# A nanobody against a bacterial HicA toxin

A positively charged arginine sits on a loop of the target, a bacterial HicA family toxin from a type II toxin-antitoxin system. That loop and the end of a nearby helix form the site for a nanobody binder. Structures and binding effects here are a prediction model's presumably reasonable guesses, not measurements.

Target: MSGLGPLKYNEFLRRLAKHGVEERAKGGKGSERILIRPEHPGSNKGPQYPIKHHGSGTTLGVGTIRAALRRFGINPNDL

Starting binder: QVQLVESGGGLVQAGDSLRLSCAASGRTDSIAWMGWFRQAPGKERERVASINLAGDRTDYADSVKGRFTISRDNAKRTLYLQMNTLKPEDTAVYYCAAYITVDDVYWGQGTQVTVSS

In silico complex, binder last:
């Protein structure tokens, strides 16, 4: 019963921030980033989700959004 | 810009309870996390507790687990720290912090908590 639909990468990050999810650069170059839900701000401990299609206008499909939410234990209805 | 004002500190006896408040004002819609830190004389500031904006993730330093509770009242834009079973080692200046990002943090002025034996 989720109302999830596609989201632009920046909008997904903005919603995730309220749930304590942070974006980390994955070192080097490229389109990859790491999303992490740390134990506290700035910590490197907590579930992580590597993600592509991170450009500000890139639209993330529902499957990617669901997989990330599942990794972080975030109810889609609370996003 | 975010402004944070702590209150509720004071002098109490070991075993007492105390509740700290932190009123947030300004551009608070960007806050992702809030937290409490403390600093005793001659020591580095240490994390005490943190809570995310959604309120579904909290974390505590081992030294305060089971005794302190962090909470938020979103309507009042106020962060709380309930401190139970206080010990002399909890004596410190307590600071409220608000994180926009991990690198963009606002601090309050601090409130003194002193616990006598």
């Amino acid at each position: 019963m989720s109302g999830l639909g596609p989201l632009k990468y920046n909008e997904f990050l903005r919603r995730l921030a309220k749930h304590g999810v942070e974006e980390r650069a994955k070192g080097g170059k490229g389109s990859e980033r790491i999303l992490i839900r740390p134990e506290h701000p700035g910590s490197n401990k907590g579930p992580q989700y590597p993600i592509k299609h991170h450009g500000s206008g890139t639209t993330l499909g529902v499957g990617t959004i669901r997989a990330a939410l599942r990794r972080f234990g975030i109810n889609p209805n609370d996003l | 810009q975010v402004q944070l004002v702590e209150s509720g500190g004071g002098l109490v006896q070991a075993g007492d309870s105390l509740r700290l408040s932190c009123a947030a004002s300004g551009r608070t819609d960007s806050i992702a996390w809030m937290g409490w830190f403390r600093q005793a004389p001659g020591k580095e500031r240490e994390r005490v507790a943190s809570i995310n904006l959604a309120g579904d993730r909290t974390d505590y330093a081992d030294s305060v687990k089971g005794r302190f509770t962090i909470s938020r009242d979103n309507a009042k834009r106020t962060l709380y720290l309930q401190m139970n079973t206080l010990k002399p080692e909890d004596t410190a200046v307590y600071y409220c912090a608000a994180y926009i990002t991990v690198d963009d943090v606002y601090w309050g002025q601090g409130t003194q908590v002193t616990v006598s034996s």

Numbering runs sequentially along each chain, without an antibody scheme. The target's helix supplies A17, K18 and H19, followed by G20, and its loop runs from that arginine, R37, to G42. Every mutation is in the binder, and the starting design is the first running best.

## Around the CDR2 loop

Problem. Binder A54 lies against target H19 and shares a backbone hydrogen bond with K18, while Y99 in CDR3 rests on target P41. Imagine a mutant with A to S at position 54 and Y to S at position 99. How does its affinity compare?

Solution. Predicted affinity is lower, and the mutant has no reliable placement. Serine may cover the proline poorly or be too polar at 54, but the effects cannot be separated.

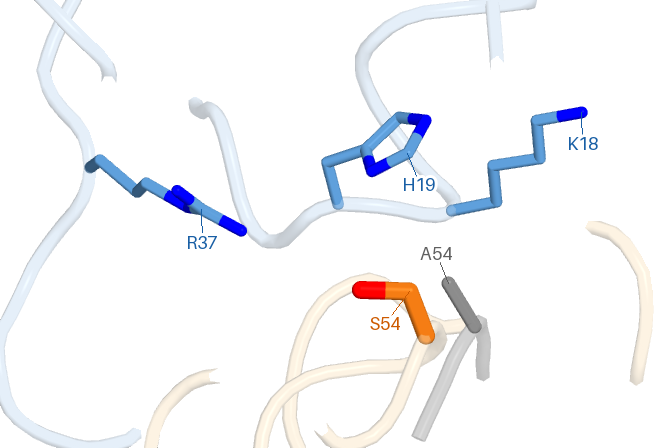
A to S at position 54 near target K18, H19 and R37, with the old side chain gray, the new one orange and target residues blue. Only one of the repeated predictions is pictured each time, with dashes for its possible hydrogen bonds; the text goes by what most predictions agree on, which may be fewer bonds.

Problem. Binder N52 touches target H19 and hydrogen bonds to its backbone. If we swap N to Y at position 52, does the hold change?

Solution. Yes, it is predicted to loosen, and no clear pose emerges. A large, rigid ring may not fit beside the helix end.

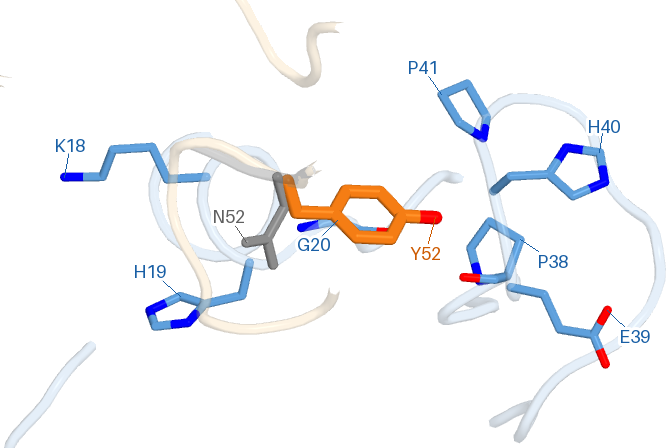
N to Y at position 52, overlaid on the earlier pose, near target H19, G20 and H40.

Problem. What would you expect from N to K at position 52, again replacing the contact with target H19?

Solution. Expect weaker binding, with an uncertain pose. Lysine plausibly brings unwelcome positive charge near target K18 and R37.

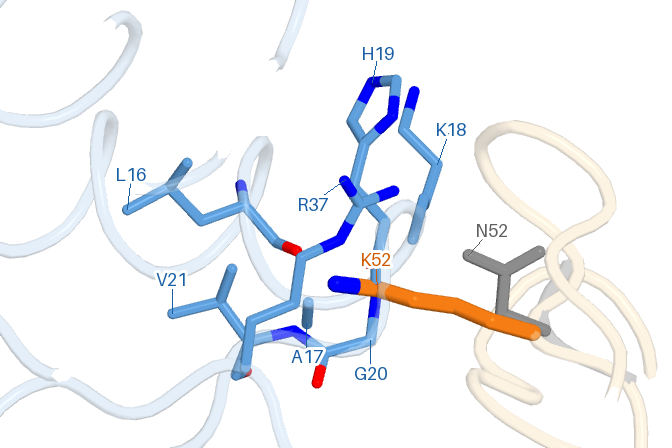
N to K at position 52, overlaid on the earlier pose, near target K18, H19 and R37.

Problem. Binder R57 leans on target R37 despite their like charges. Does R to D at position 57 give a tighter or looser binder?

Solution. Looser, by prediction, with no settled pose. Reversing the charge looks attractive, but short aspartate may lose the arginine's packing, and target E39 is also nearby.

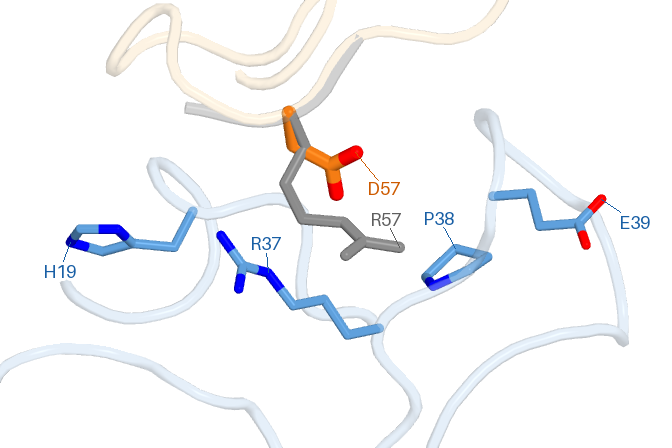
R to D at position 57, overlaid on the earlier pose, near target R37 and E39.

Problem. Binder D59 touches target H40 and E39, sharing the latter's negative charge. What does D to Q at position 59 do to affinity?

Solution. It lowers the computed affinity and leaves the placement in doubt. Removing a like charge should help, so the contacts do not explain this.

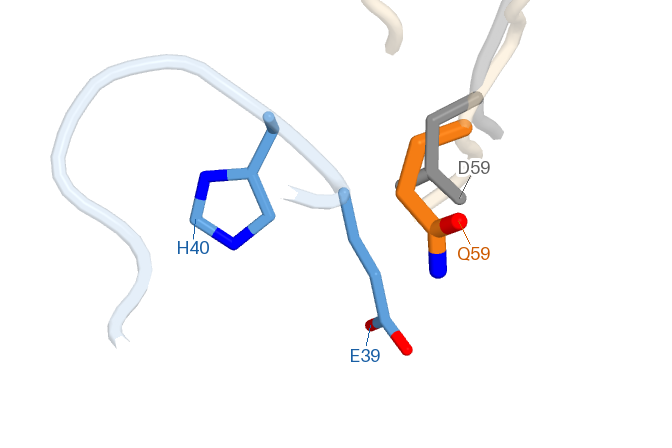
D to Q at position 59 beside target E39 and H40.

Problem. Binder L53 touches target K18 and hydrogen bonds to it backbone to backbone, while D56 forms a salt bridge with target R37. How does a mutant with L to I at position 53 and D to G at position 56 compare?

Solution. Modelled affinity is lower, without a dependable pose. Glycine cannot keep the salt bridge, though isoleucine's branching could also disturb the loop.

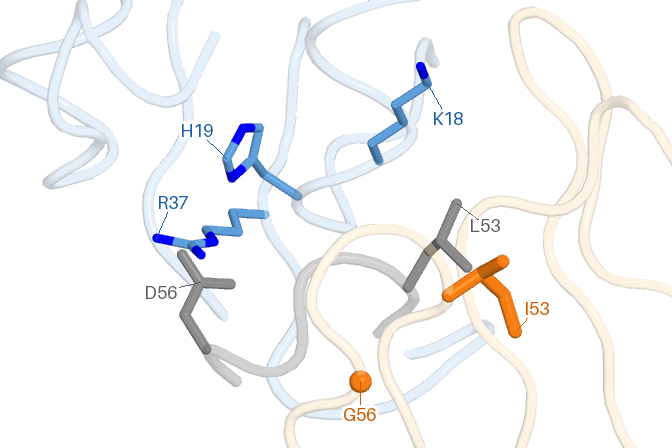
L to I at position 53 and D to G at position 56 near target K18, H19 and R37.

Problem. Binder D56 and R57 both contact target R37. If we swap D to E at position 56 and R to G at position 57, does the hold change?

Solution. Yes, the predicted hold weakens and the pose is unresolved. Glutamate keeps the charge but changes its reach, while glycine removes packing and adds flexibility. Either could be responsible.

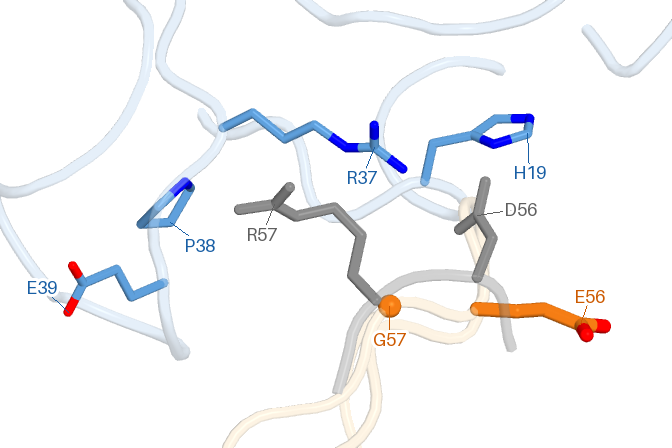
D to E at position 56 and R to G at position 57, overlaid on the earlier pose, near target R37 and E39.

Problem. Binder A54 offers target H19 only a methyl group. What would you expect from A to V at position 54?

Solution. Expect stronger binding, and this mutant becomes the running best. V54 keeps its backbone hydrogen bond to target K18 and now packs against both K18 and H19, although L53 loses its own bond to K18. The added nonpolar surface probably covers the helix end more fully.

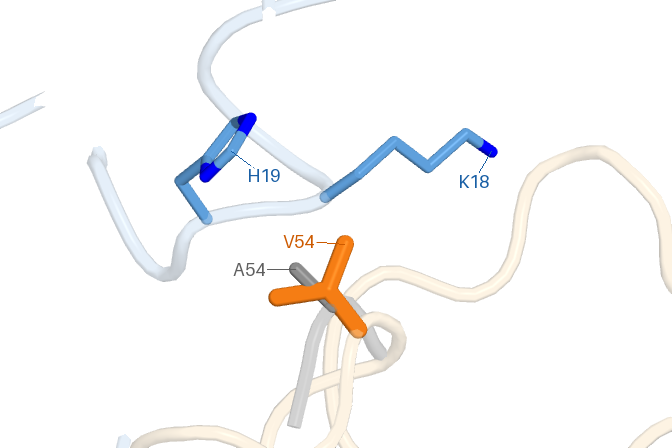
A to V at position 54 beside target K18 and H19.

Problem. In the running best, now carrying V54, binder D56 still pairs with target R37. Is the mutant with D to N at position 56 tighter or looser?

Solution. It is predicted to be much looser, with no convincing pose. Asparagine has nearly the same shape but no charge, which suggests that the salt bridge matters.

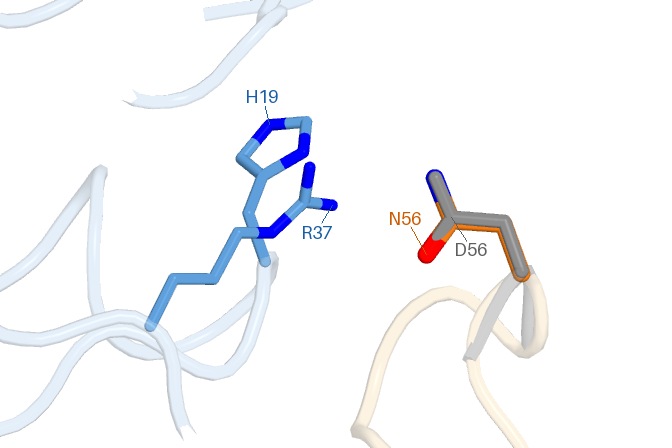
D to N at position 56, overlaid on the earlier pose, near target H19 and R37.

## The H40–P41 loop and the CDR2 flank

Problem. Binder S50 only grazes target H40 and P41. What does S to P at position 50 do to affinity?

Solution. It sharply lowers predicted affinity, and the placement becomes unreliable. So light a contact explains little, but proline may distort the strand leading into CDR2.

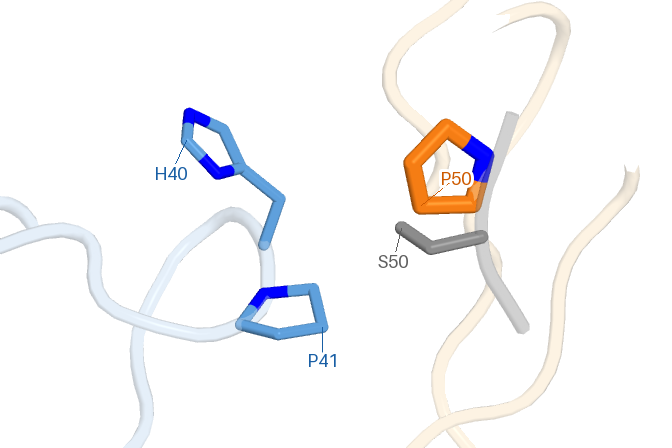
S to P at position 50 near target H40 and P41.

Problem. Imagine instead S to D at position 50, at the same fringe of target H40 and P41. How does affinity compare?

Solution. Computed affinity is lower, with no firm pose. A charge may be costly to bury here, especially near target E39.

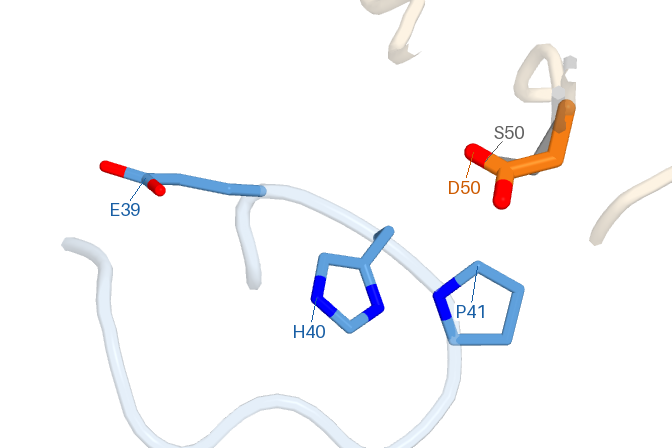
S to D at position 50 near target E39, H40 and P41.

Problem. Binder A32 in CDR1 touches target A17, and Y99 rests on target P41. If we swap A to T at position 32 and Y to K at position 99, does the hold change?

Solution. Yes, it is predicted to weaken greatly, leaving no trustworthy pose. Lysine lacks the flat ring that suits a proline, though threonine's hydroxyl could also be at fault.

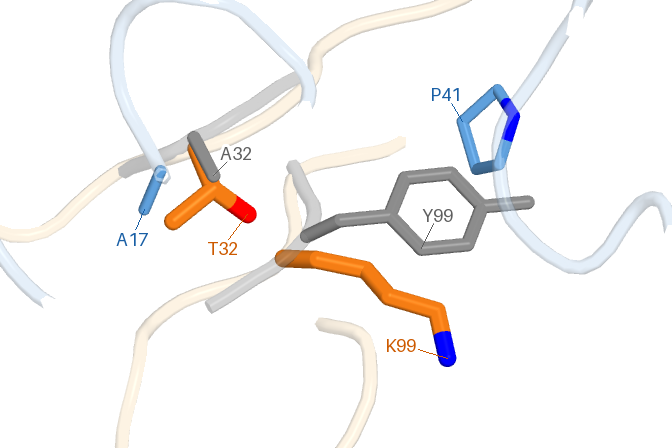
A to T at position 32 and Y to K at position 99, overlaid on the earlier pose, near target A17 and P41.

Problem. Binder L53 still lies against target K18. What would you expect from L to G at position 53?

Solution. Expect much weaker binding and an ill-defined pose. Glycine removes the side chain and may make CDR2 too floppy to present its other contacts.

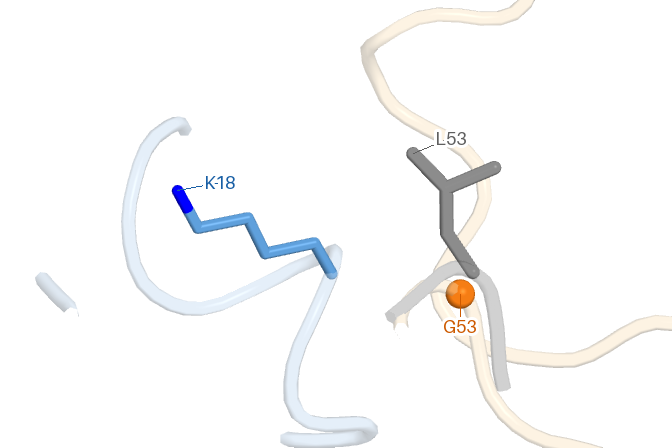
L to G at position 53 beside target K18.

Problem. Binder S50 skims target H40 and P41, and Y99 covers P41. With S to A at position 50 and Y to E at position 99, is the mutant tighter or looser?

Solution. Far looser in the prediction, with no clear placement. A charged side chain against nonpolar proline is a plausible cause, but alanine's share is unknown.

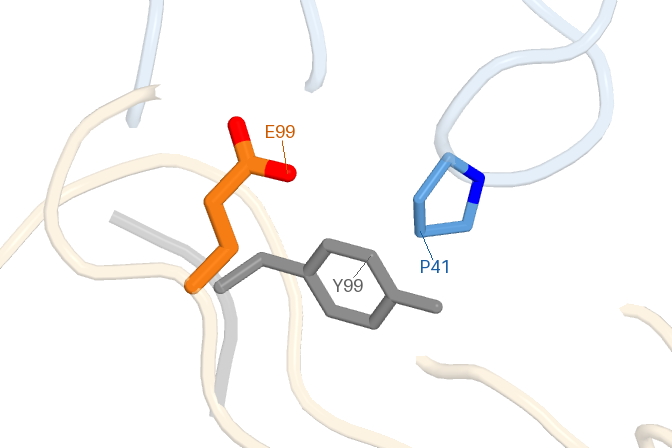
Y to E at position 99, overlaid on the earlier pose, beside target P41.

## Across the helix end and the loop

Problem. Binder N52 still touches target H19 and hydrogen bonds to its backbone. What does N to L at position 52 do to affinity?

Solution. It raises predicted affinity, so L52 joins V54 in the running best. Leucine packs on H19 without the hydrogen bond. Binder A32 shifts from target A17 to K18 and W33 gains target E39, while L53 leaves K18 and V54 leaves H19. Given the tyrosine and lysine results, this spot seems to favor a medium-sized nonpolar group.

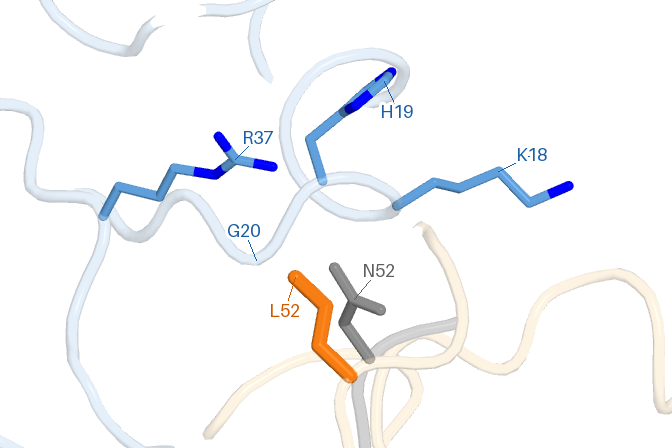
N to L at position 52 near target K18, H19, G20 and R37.

Problem. Binder W33 now spans target G20, E39, H40 and P41. Imagine W to L at position 33. How does affinity compare?

Solution. Predicted affinity is far lower, and the pose is no longer dependable. Leucine is probably too small to bridge the helix end and the loop as tryptophan's double ring does.

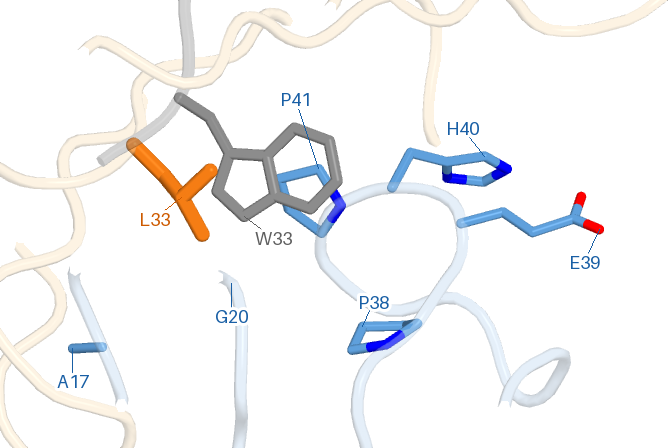
W to L at position 33 near target G20, E39, H40 and P41.

Problem. Binder A32 touches target K18, while G55 has no consistent target contact. If we swap A to V at position 32 and G to D at position 55, does the hold change?

Solution. Yes, the modelled hold improves, and both mutations enter the running best. V32 reaches target A17 as well as K18, and D55 forms a salt bridge with target R37. Binder V54 regains H19, and R57 picks up packing against R37. Fuller helix coverage and the charge pair may both help, but neither is tested alone.

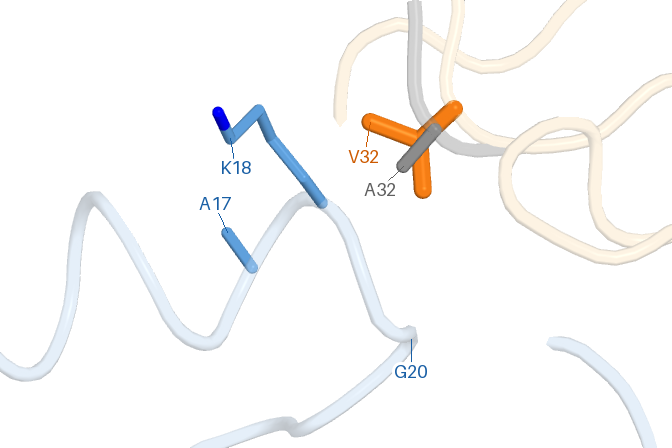
A to V at position 32 near target A17, K18 and G20.

Problem. Binder R57 lies along target R37, and Y99 along target P41. What would you expect from R to S at position 57 with Y to I at position 99?

Solution. Expect much weaker binding, with an unsettled pose. Serine gives up the arginine's reach and isoleucine the tyrosine's ring, and either loss could matter.

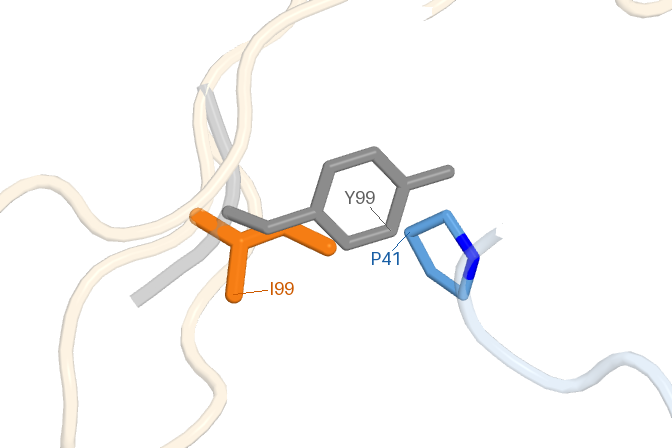
Y to I at position 99, overlaid on the earlier pose, beside target P41.

## What the target wants

The best design overall carries V32, L52, V54 and D55. It is predicted to bind far better than the start, with moderate confidence in its interface.

Final binder: QVQLVESGGGLVQAGDSLRLSCAASGRTDSIVWMGWFRQAPGKERERVASILLVDDRTDYADSVKGRFTISRDNAKRTLYLQMNTLKPEDTAVYYCAAYITVDDVYWGQGTQVTVSS

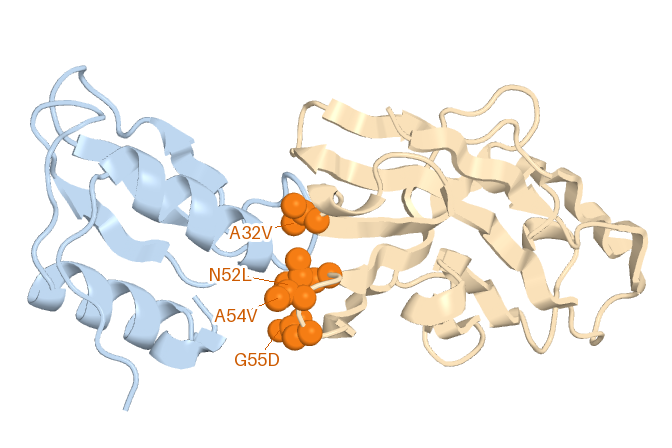
The final complex, with the target pale blue, the binder pale orange and side chains that differ from the start as orange spheres.

Against the target's A17, K18 and H19, the predictions favor modest nonpolar side chains: leucine at binder position 52, valine at 54 and, less certainly, valine at 32. For target R37 they favor an aspartate in CDR2. D56 supplies that salt bridge at first, and D55 does in the final design.

Along the target's loop, they favor the broad W33 across G20 and E39 to P41. Binder R47 adds a contact with H40, and V102 with E22 and P41, though neither is tested. Y99 on P41 looks worth keeping, but it is only ever replaced alongside another mutation.

The predictions argue against a large ring or positive charge at 52, glycine at 53, and proline or aspartate at 50. They also discourage replacing R57 or D59 merely because each faces a like charge, since every mutant that does so fares worse.